Antibody recognition of a DUF1653 domain-containing protein

A surface that mixes charged and nonpolar groups poses a chemical problem: a binder must cover the greasy patches while repaying each buried charge for the water it loses. The site studied here, on a DUF1653 domain-containing protein from Desulfovibrionaceae, set acidic residues and a lysine among leucines and phenylalanines. All structures and binding effects described were computed, and none was measured.

Target sequence: MTTFFRHYKNCYYQIVGEALDTRDDTLVVVYRTLYPSEYSLFTRPKEEFFGSVRCPDGSECLRFTPVEYAELPEDARSRVVHEVEIWR

Starting antibody Fv: VH: EVQLVESGGGLVKPGGSLKLSCAASGFDFDFFYMSWVRQTPEKRLEWVAMIGPFLGKAYYPDSVKGRFTISRDNAKNTLYLQMSSLRSEDTAMYYCARRESFRGFAYWGQGTLVTVSA VL: DIQMTQSPASQSASLGESVTITCLASQTIYFFVAWYQQKPGKSPQLLIYAISNLADGVPSRFSGSGSGTKFSFKISSLQAEDFVSYYCQQHLSDPVTFGGGTKLEIK

Modelled complex:
């Protein structure tokens, strides 16, 4: 099972879980950046995460394309975690 | 222990109505998506309704949309399926099932039989 | 809608043999695949989720594999209680859909 994805804009992410948005019962994907950013955790509706977008060249492509661990660039691979730290 | 117990099935004529219930226990019902899944006489499994826990947003396949209504009463830990305009192809065993993150349906009731026949 | 095409519809085998059941999804479903066992007169029971993870209490003779659109379910060293029905399911998107089932029969 792969939890690593490349966004169509060529940034890499790791899924950490599925969550429920209590405001409207939307199922969301919780995912984290595999690059430095101010916020490293994001949510997106499941249907959107696994949906398609119009790529810059005008073609239709996946918003997130699955990749294997070995396919990750070295800087992304070094940021992979096996557990997410809980605030203490 | 998680338990789901369906009731309310029976024999009904085409065009008729029937309301199914699913009593839930052994978990905090208030926080889970709940579903109805049916199994036809040909043994095909078909999802027919799903309802969220907080807003109560309901989802249906086209085959039952407009005819079936899923609802829940969190105070009573009970899931419902109101079926209207029933057709012979709605004949099936109806199961109550709990949605699981990444697991699909880990918990199912024993089912309640609905037979739609003239 | 995502269609799940399960094969074979039925399979005969002897005790101690291994069998493999296949599901093809009409589009990628990533890891959102589950496998269920159904004994006669009983409701389905989850065996495998997220391609290859065994549900609690499921014996290690059951396994799952696959990616993209093609997924396999294998039972090694068949036991008498294994000669029942099996279903795959996708739960990536609504409507969630099931394969047509495979009835496993003892020779």

Heavy- and light-chain residues carry the prefixes H: and L:, target residues carry none, and numbering is sequential along each chain. Each mutant was made from the best design up to that point, called the parent sequence, and compared with it.

The first mutant was H:Ser101→Lys/H:Phe102→Tyr. The serine had hydrogen-bonded to Glu18, and the phenylalanine had rested against Gly17 and Glu18. On assessment, the binder was predicted to underperform the parent sequence. No reliable pose emerged, so neither swap could be singled out.

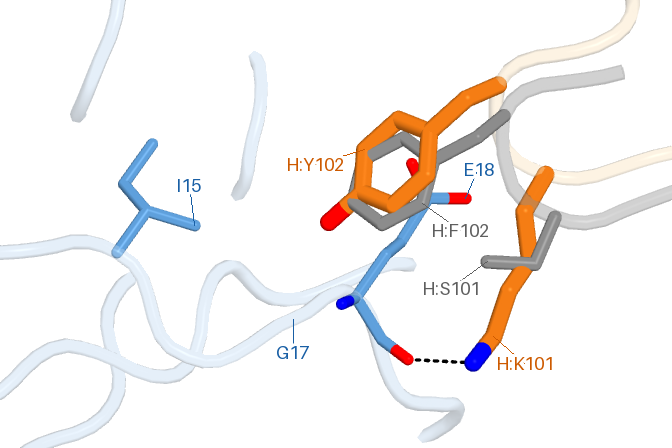
H:Ser101→Lys/H:Phe102→Tyr near Ile15, Gly17 and Glu18, with old side chains in gray, new ones in orange and target residues in blue. Only one of the repeated predictions is pictured each time, with dashes for its possible hydrogen bonds; the description keeps to bonds found in a majority of the models.

L:Tyr30→Phe removed the hydroxyl from a ring that lay against Phe5, Phe50 and Pro66. With this swap in place, the modelled binder appeared to outbind the parent sequence, and it became the new parent. The ring kept its neighbors and added Leu62. This nonpolar patch probably offered a hydroxyl little in exchange for shedding its water.

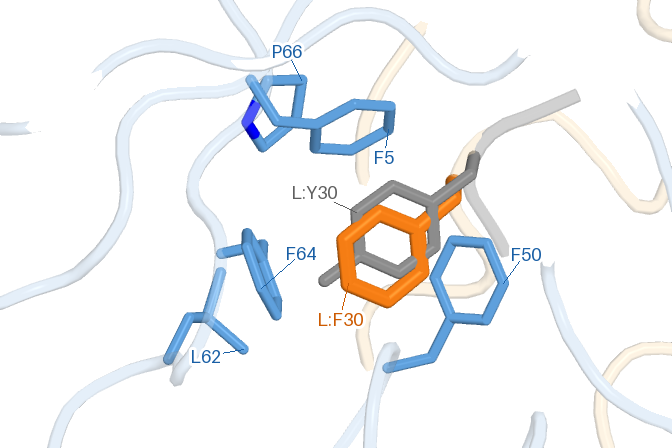
L:Tyr30→Phe with Phe5, Phe50, Leu62, Phe64 and Pro66.

H:Phe54→Trp enlarged a residue that touched Leu20 and Thr22 and hydrogen-bonded through its backbone to Asp25. Under this swap, predicted affinity went down. The complex could not be placed with confidence, leaving poor accommodation of the larger ring as only a possibility.

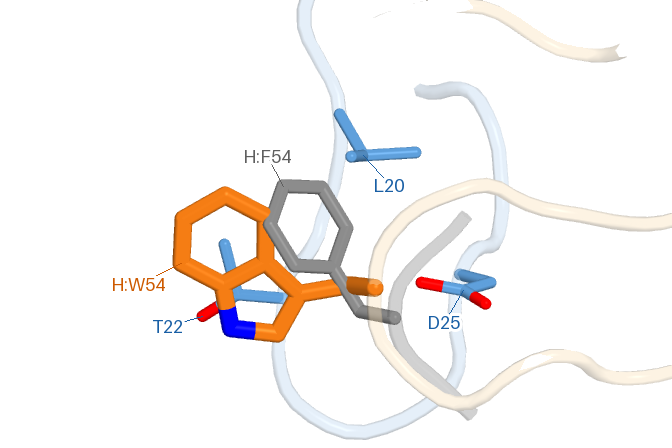
H:Phe54→Trp beside Leu20, Thr22 and Asp25.

In H:Tyr33→Met/L:Leu92→Phe, the original tyrosine had contacted Leu20 and Leu27 and hydrogen-bonded to the Asp25 backbone, while the leucine had met Phe50. The mutant was assessed as a weaker predicted binder than its parent. Methionine kept only Leu20, whereas the new phenylalanine retained Phe50 and made a backbone hydrogen bond to Lys46. Nearby, H:Ser101 shifted its bond to the Glu18 backbone. Losing the tyrosine's interactions plausibly mattered, though the swaps were not separated.

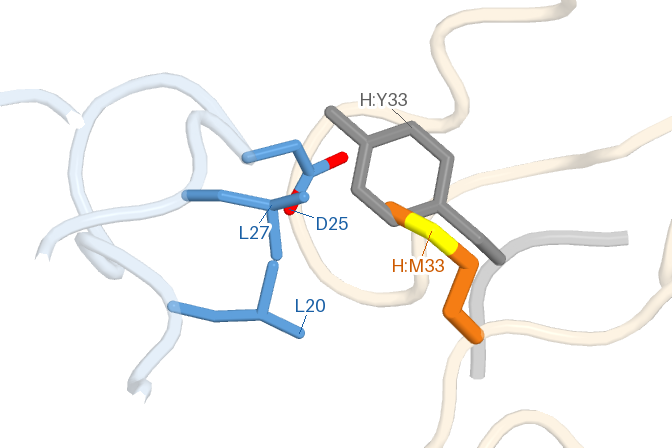
H:Tyr33→Met beside Leu20, Asp25 and Leu27.

L:Ala50→Arg lengthened a side chain that only grazed Met1. With arginine in place, the binder was predicted to roughly match the parent sequence, which was retained. Arginine lay more fully against Met1 but found no charged partner, and contact with a probably mobile chain end may have been worth little.

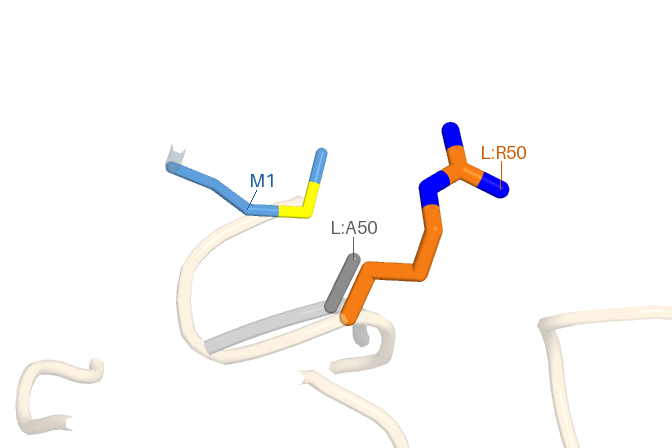
L:Ala50→Arg next to Met1.

H:Phe54→Trp/L:Leu92→Glu altered both the residue beside Leu20, Thr22 and Asp25 and the leucine against Phe50. Under these swaps, computed affinity held about steady, and the parent stayed. The antibody adopted a different pose, however, with tryptophan against Tyr69 and His82 and glutamate in a salt bridge with Lys46. The tie therefore did not show that either swap suited the original arrangement.

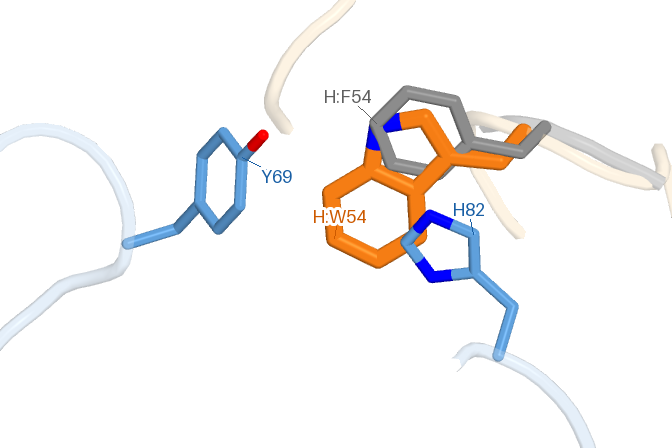
H:Phe54→Trp with Tyr69 and His82, the old binder laid onto the new pose.

H:Phe54→Arg/L:Asp94→Thr replaced the same phenylalanine, along with an aspartate that had no persistent target contact. Assessment predicted that this mutant would outperform the parent sequence, and both swaps were carried forward. Arginine kept Thr22 and the backbone bond to Asp25 but left Leu20, and threonine made no lasting contact. H:Pro53 and H:Leu55 closed against Asp25 and H:Arg99 formed a salt bridge with Glu18, although the H:Gly56 bond to Asp25 and the H:Tyr33 contact with Leu20 disappeared. Both swaps made the binder more positive, which may have suited this acidic region, but their shares were unresolved.

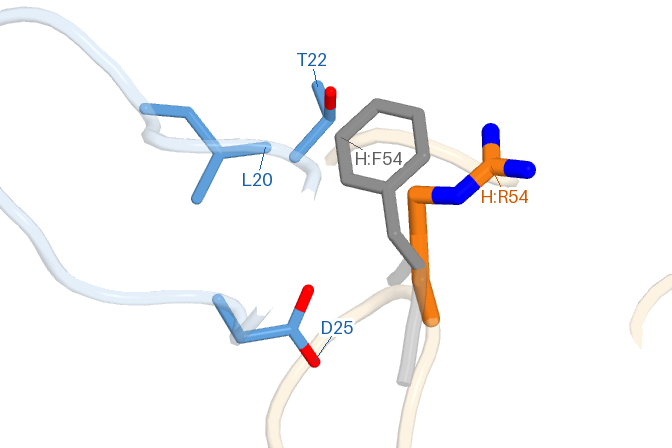
H:Phe54→Arg beside Leu20, Thr22 and Asp25.

H:Tyr33→Asn/H:Ser101→Glu changed the tyrosine that touched Leu27 and bonded to the Asp25 backbone, together with the serine bonded to Glu18. With these swaps in place, the modelled binder fell far short of the parent sequence. No dependable pose was found. Asparagine may have lacked the tyrosine's reach, and glutamate may have been repelled by Glu18.

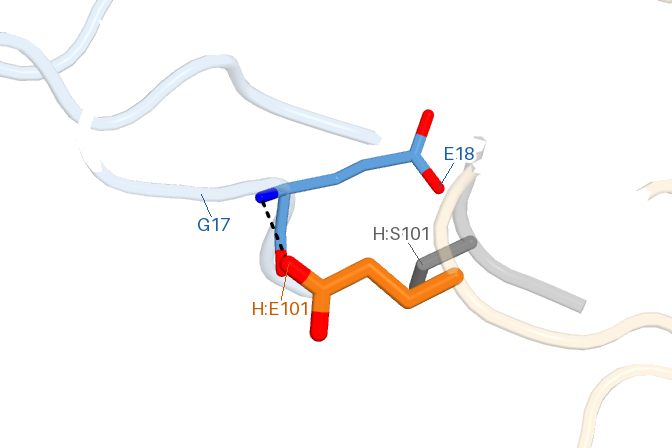
H:Ser101→Glu near Gly17 and Glu18.

L:Phe32→Leu removed a ring that lay against Lys46 and Phe50. Under this swap, predicted affinity was essentially unchanged, and the parent was kept. Leucine held Phe50 but not Lys46, and the parent's backbone bond from L:Leu92 to Lys46 lapsed. Nonpolar contact with Phe50 apparently sufficed here.

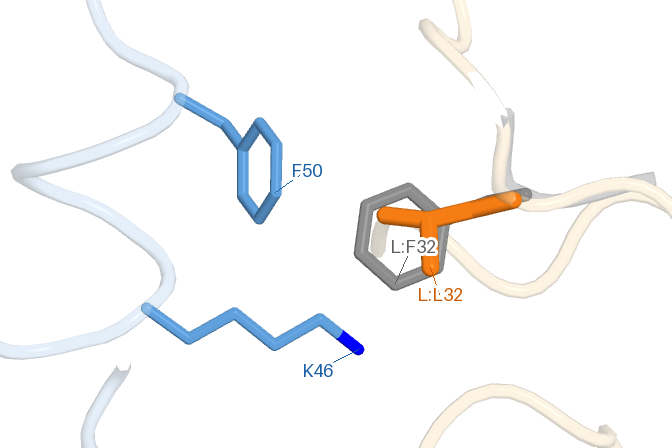
L:Phe32→Leu with Lys46 and Phe50.

H:Gly52→Ser added a small polar side chain where glycine had scarcely reached Asp25. When assessed, the binder outperformed the parent sequence in the prediction and replaced it. Serine sat against Asp25 and hydrogen-bonded to it, while H:Lys57 gained a bond to the Asp24 backbone. The hydroxyl probably filled a small gap and helped satisfy an aspartate enclosed by the loop.

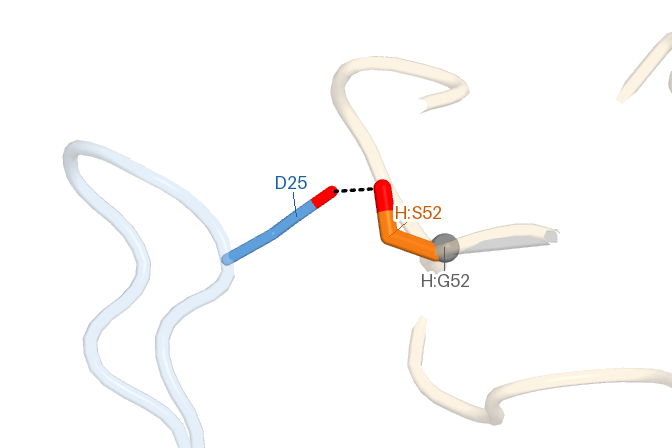
H:Gly52→Ser next to Asp25.

H:Arg54→Tyr put a ring where arginine had touched Thr22 and bonded through its backbone to Asp25. With tyrosine in place, the binder was predicted to bind far more weakly than the parent sequence. Tyrosine preserved both interactions and regained Leu20, while H:Pro53 lost touch with Asp25. Such modest changes hardly explained the large drop. Arginine's charge may have mattered near Asp24 and Asp25 even without a salt bridge, consistent with the earlier gain when it replaced phenylalanine.

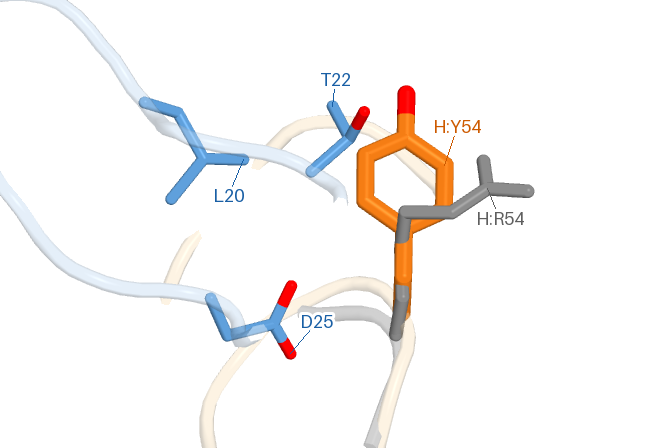
H:Arg54→Tyr beside Leu20, Thr22 and Asp25.

H:Tyr33→Val/L:Phe30→Ile exchanged two rings for branched side chains. The tyrosine had engaged Asp25 and Leu27, and the phenylalanine had covered Phe50, Leu62 and Pro66. Under these swaps, computed affinity fell steeply. No trustworthy pose remained; the shorter residues may have failed to reach their partners, but the loss could not be apportioned.

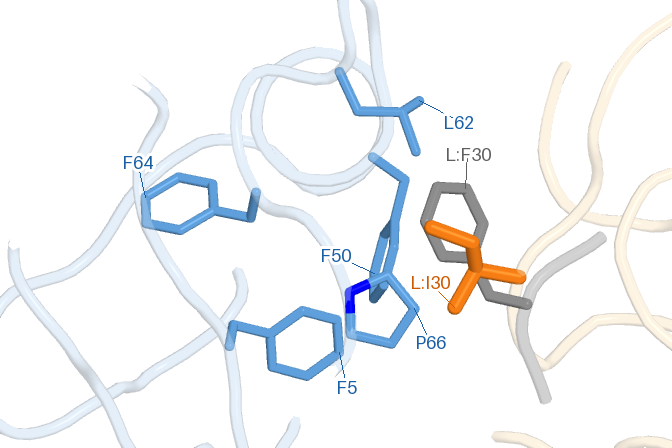
L:Phe30→Ile with Phe5, Phe50, Leu62, Phe64 and Pro66.

H:Ser101→Lys/H:Phe102→Asn replaced the serine bonded to Glu18 and the ring now spanning Ile15, Gly17 and Glu18. The assessment predicted weaker binding than for the parent sequence. Lysine touched Glu18 without a hydrogen bond or salt bridge, and asparagine had no stable contact. Either loss could have been responsible, and an opposite charge near Glu18 had not ensured an ion pair.

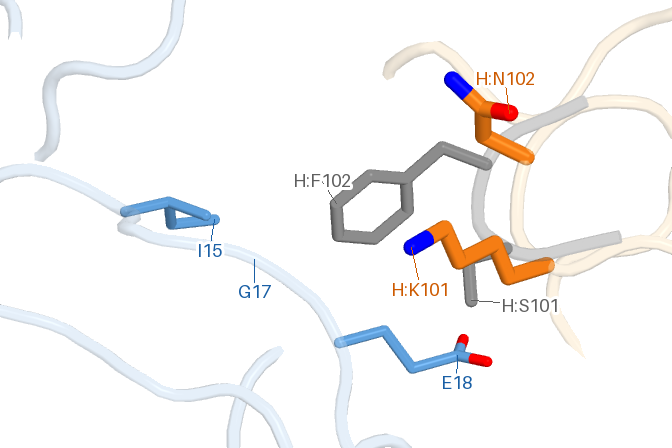
H:Ser101→Lys/H:Phe102→Asn near Ile15, Gly17 and Glu18.

L:Ser52→Asn changed a residue that merely brushed Met1. With asparagine in place, the modelled binder appeared to match the parent sequence, which was retained. The contact stayed marginal, suggesting that this position contributed little.

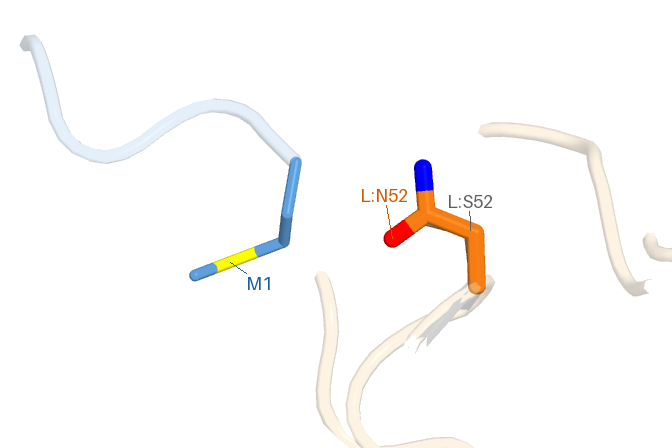
L:Ser52→Asn near Met1.

L:Phe32→Asn put an amide in place of the ring against Lys46 and Phe50. Under this swap, predicted affinity went down. Asparagine hardly reached either residue, H:Arg54 left Thr22, and the L:Leu92 backbone bond to Lys46 was lost. Because the leucine mutant had lost that same bond without evident cost, uncovering Phe50 was the likelier cause.

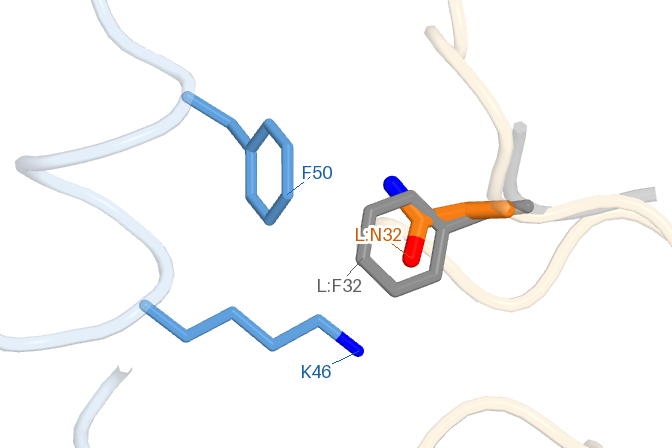
L:Phe32→Asn with Lys46 and Phe50.

The best design combined L:Tyr30→Phe, H:Phe54→Arg, L:Asp94→Thr and H:Gly52→Ser. It was predicted to bind far better than the starting antibody, with moderate confidence in its modelled interface.

Final sequence: VH: EVQLVESGGGLVKPGGSLKLSCAASGFDFDFFYMSWVRQTPEKRLEWVAMISPRLGKAYYPDSVKGRFTISRDNAKNTLYLQMSSLRSEDTAMYYCARRESFRGFAYWGQGTLVTVSA VL: DIQMTQSPASQSASLGESVTITCLASQTIFFFVAWYQQKPGKSPQLLIYAISNLADGVPSRFSGSGSGTKFSFKISSLQAEDFVSYYCQQHLSTPVTFGGGTKLEIK

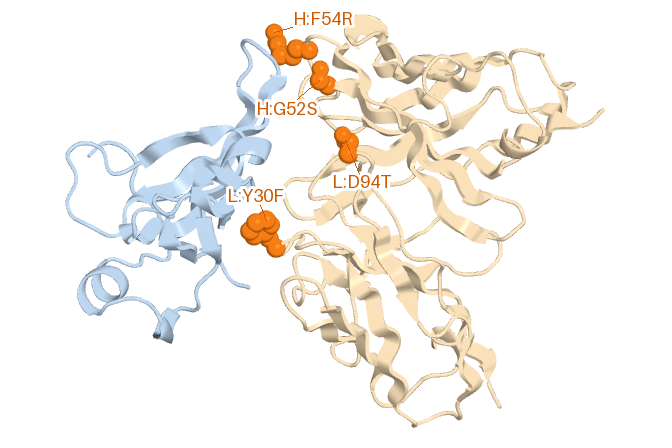
The whole final complex, with the target in pale blue, the binder in pale orange and side chains that differ from the start as orange spheres.

The predictions favored a polar heavy-chain grip on the acidic residues and a nonpolar light-chain cover over Phe50. Around Asp25, they favored a small hydrogen-bonding side chain at H:Ser52 and a positive one at H:Arg54, supported by the loop's backbone bonds and by H:Tyr33. Glu18 was met by the charge of H:Arg99, the hydroxyl of H:Ser101 and the ring of H:Phe102. Every mutant altering H:Tyr33, H:Ser101 or H:Phe102 fared worse, though each carried two swaps, so the case for keeping any one of them was indirect.

On the light chain, the predictions favored a ring without a hydroxyl at L:Phe30 and a sizable hydrophobic residue, phenylalanine or leucine, at L:32, while L:His91 and L:Leu92 offered backbone bonds to Lys46. Swaps near Met1 brought no computed gain. The choices to avoid were tyrosine or tryptophan at H:54, a short polar residue at L:32 and, more tentatively, an acidic side chain facing Glu18.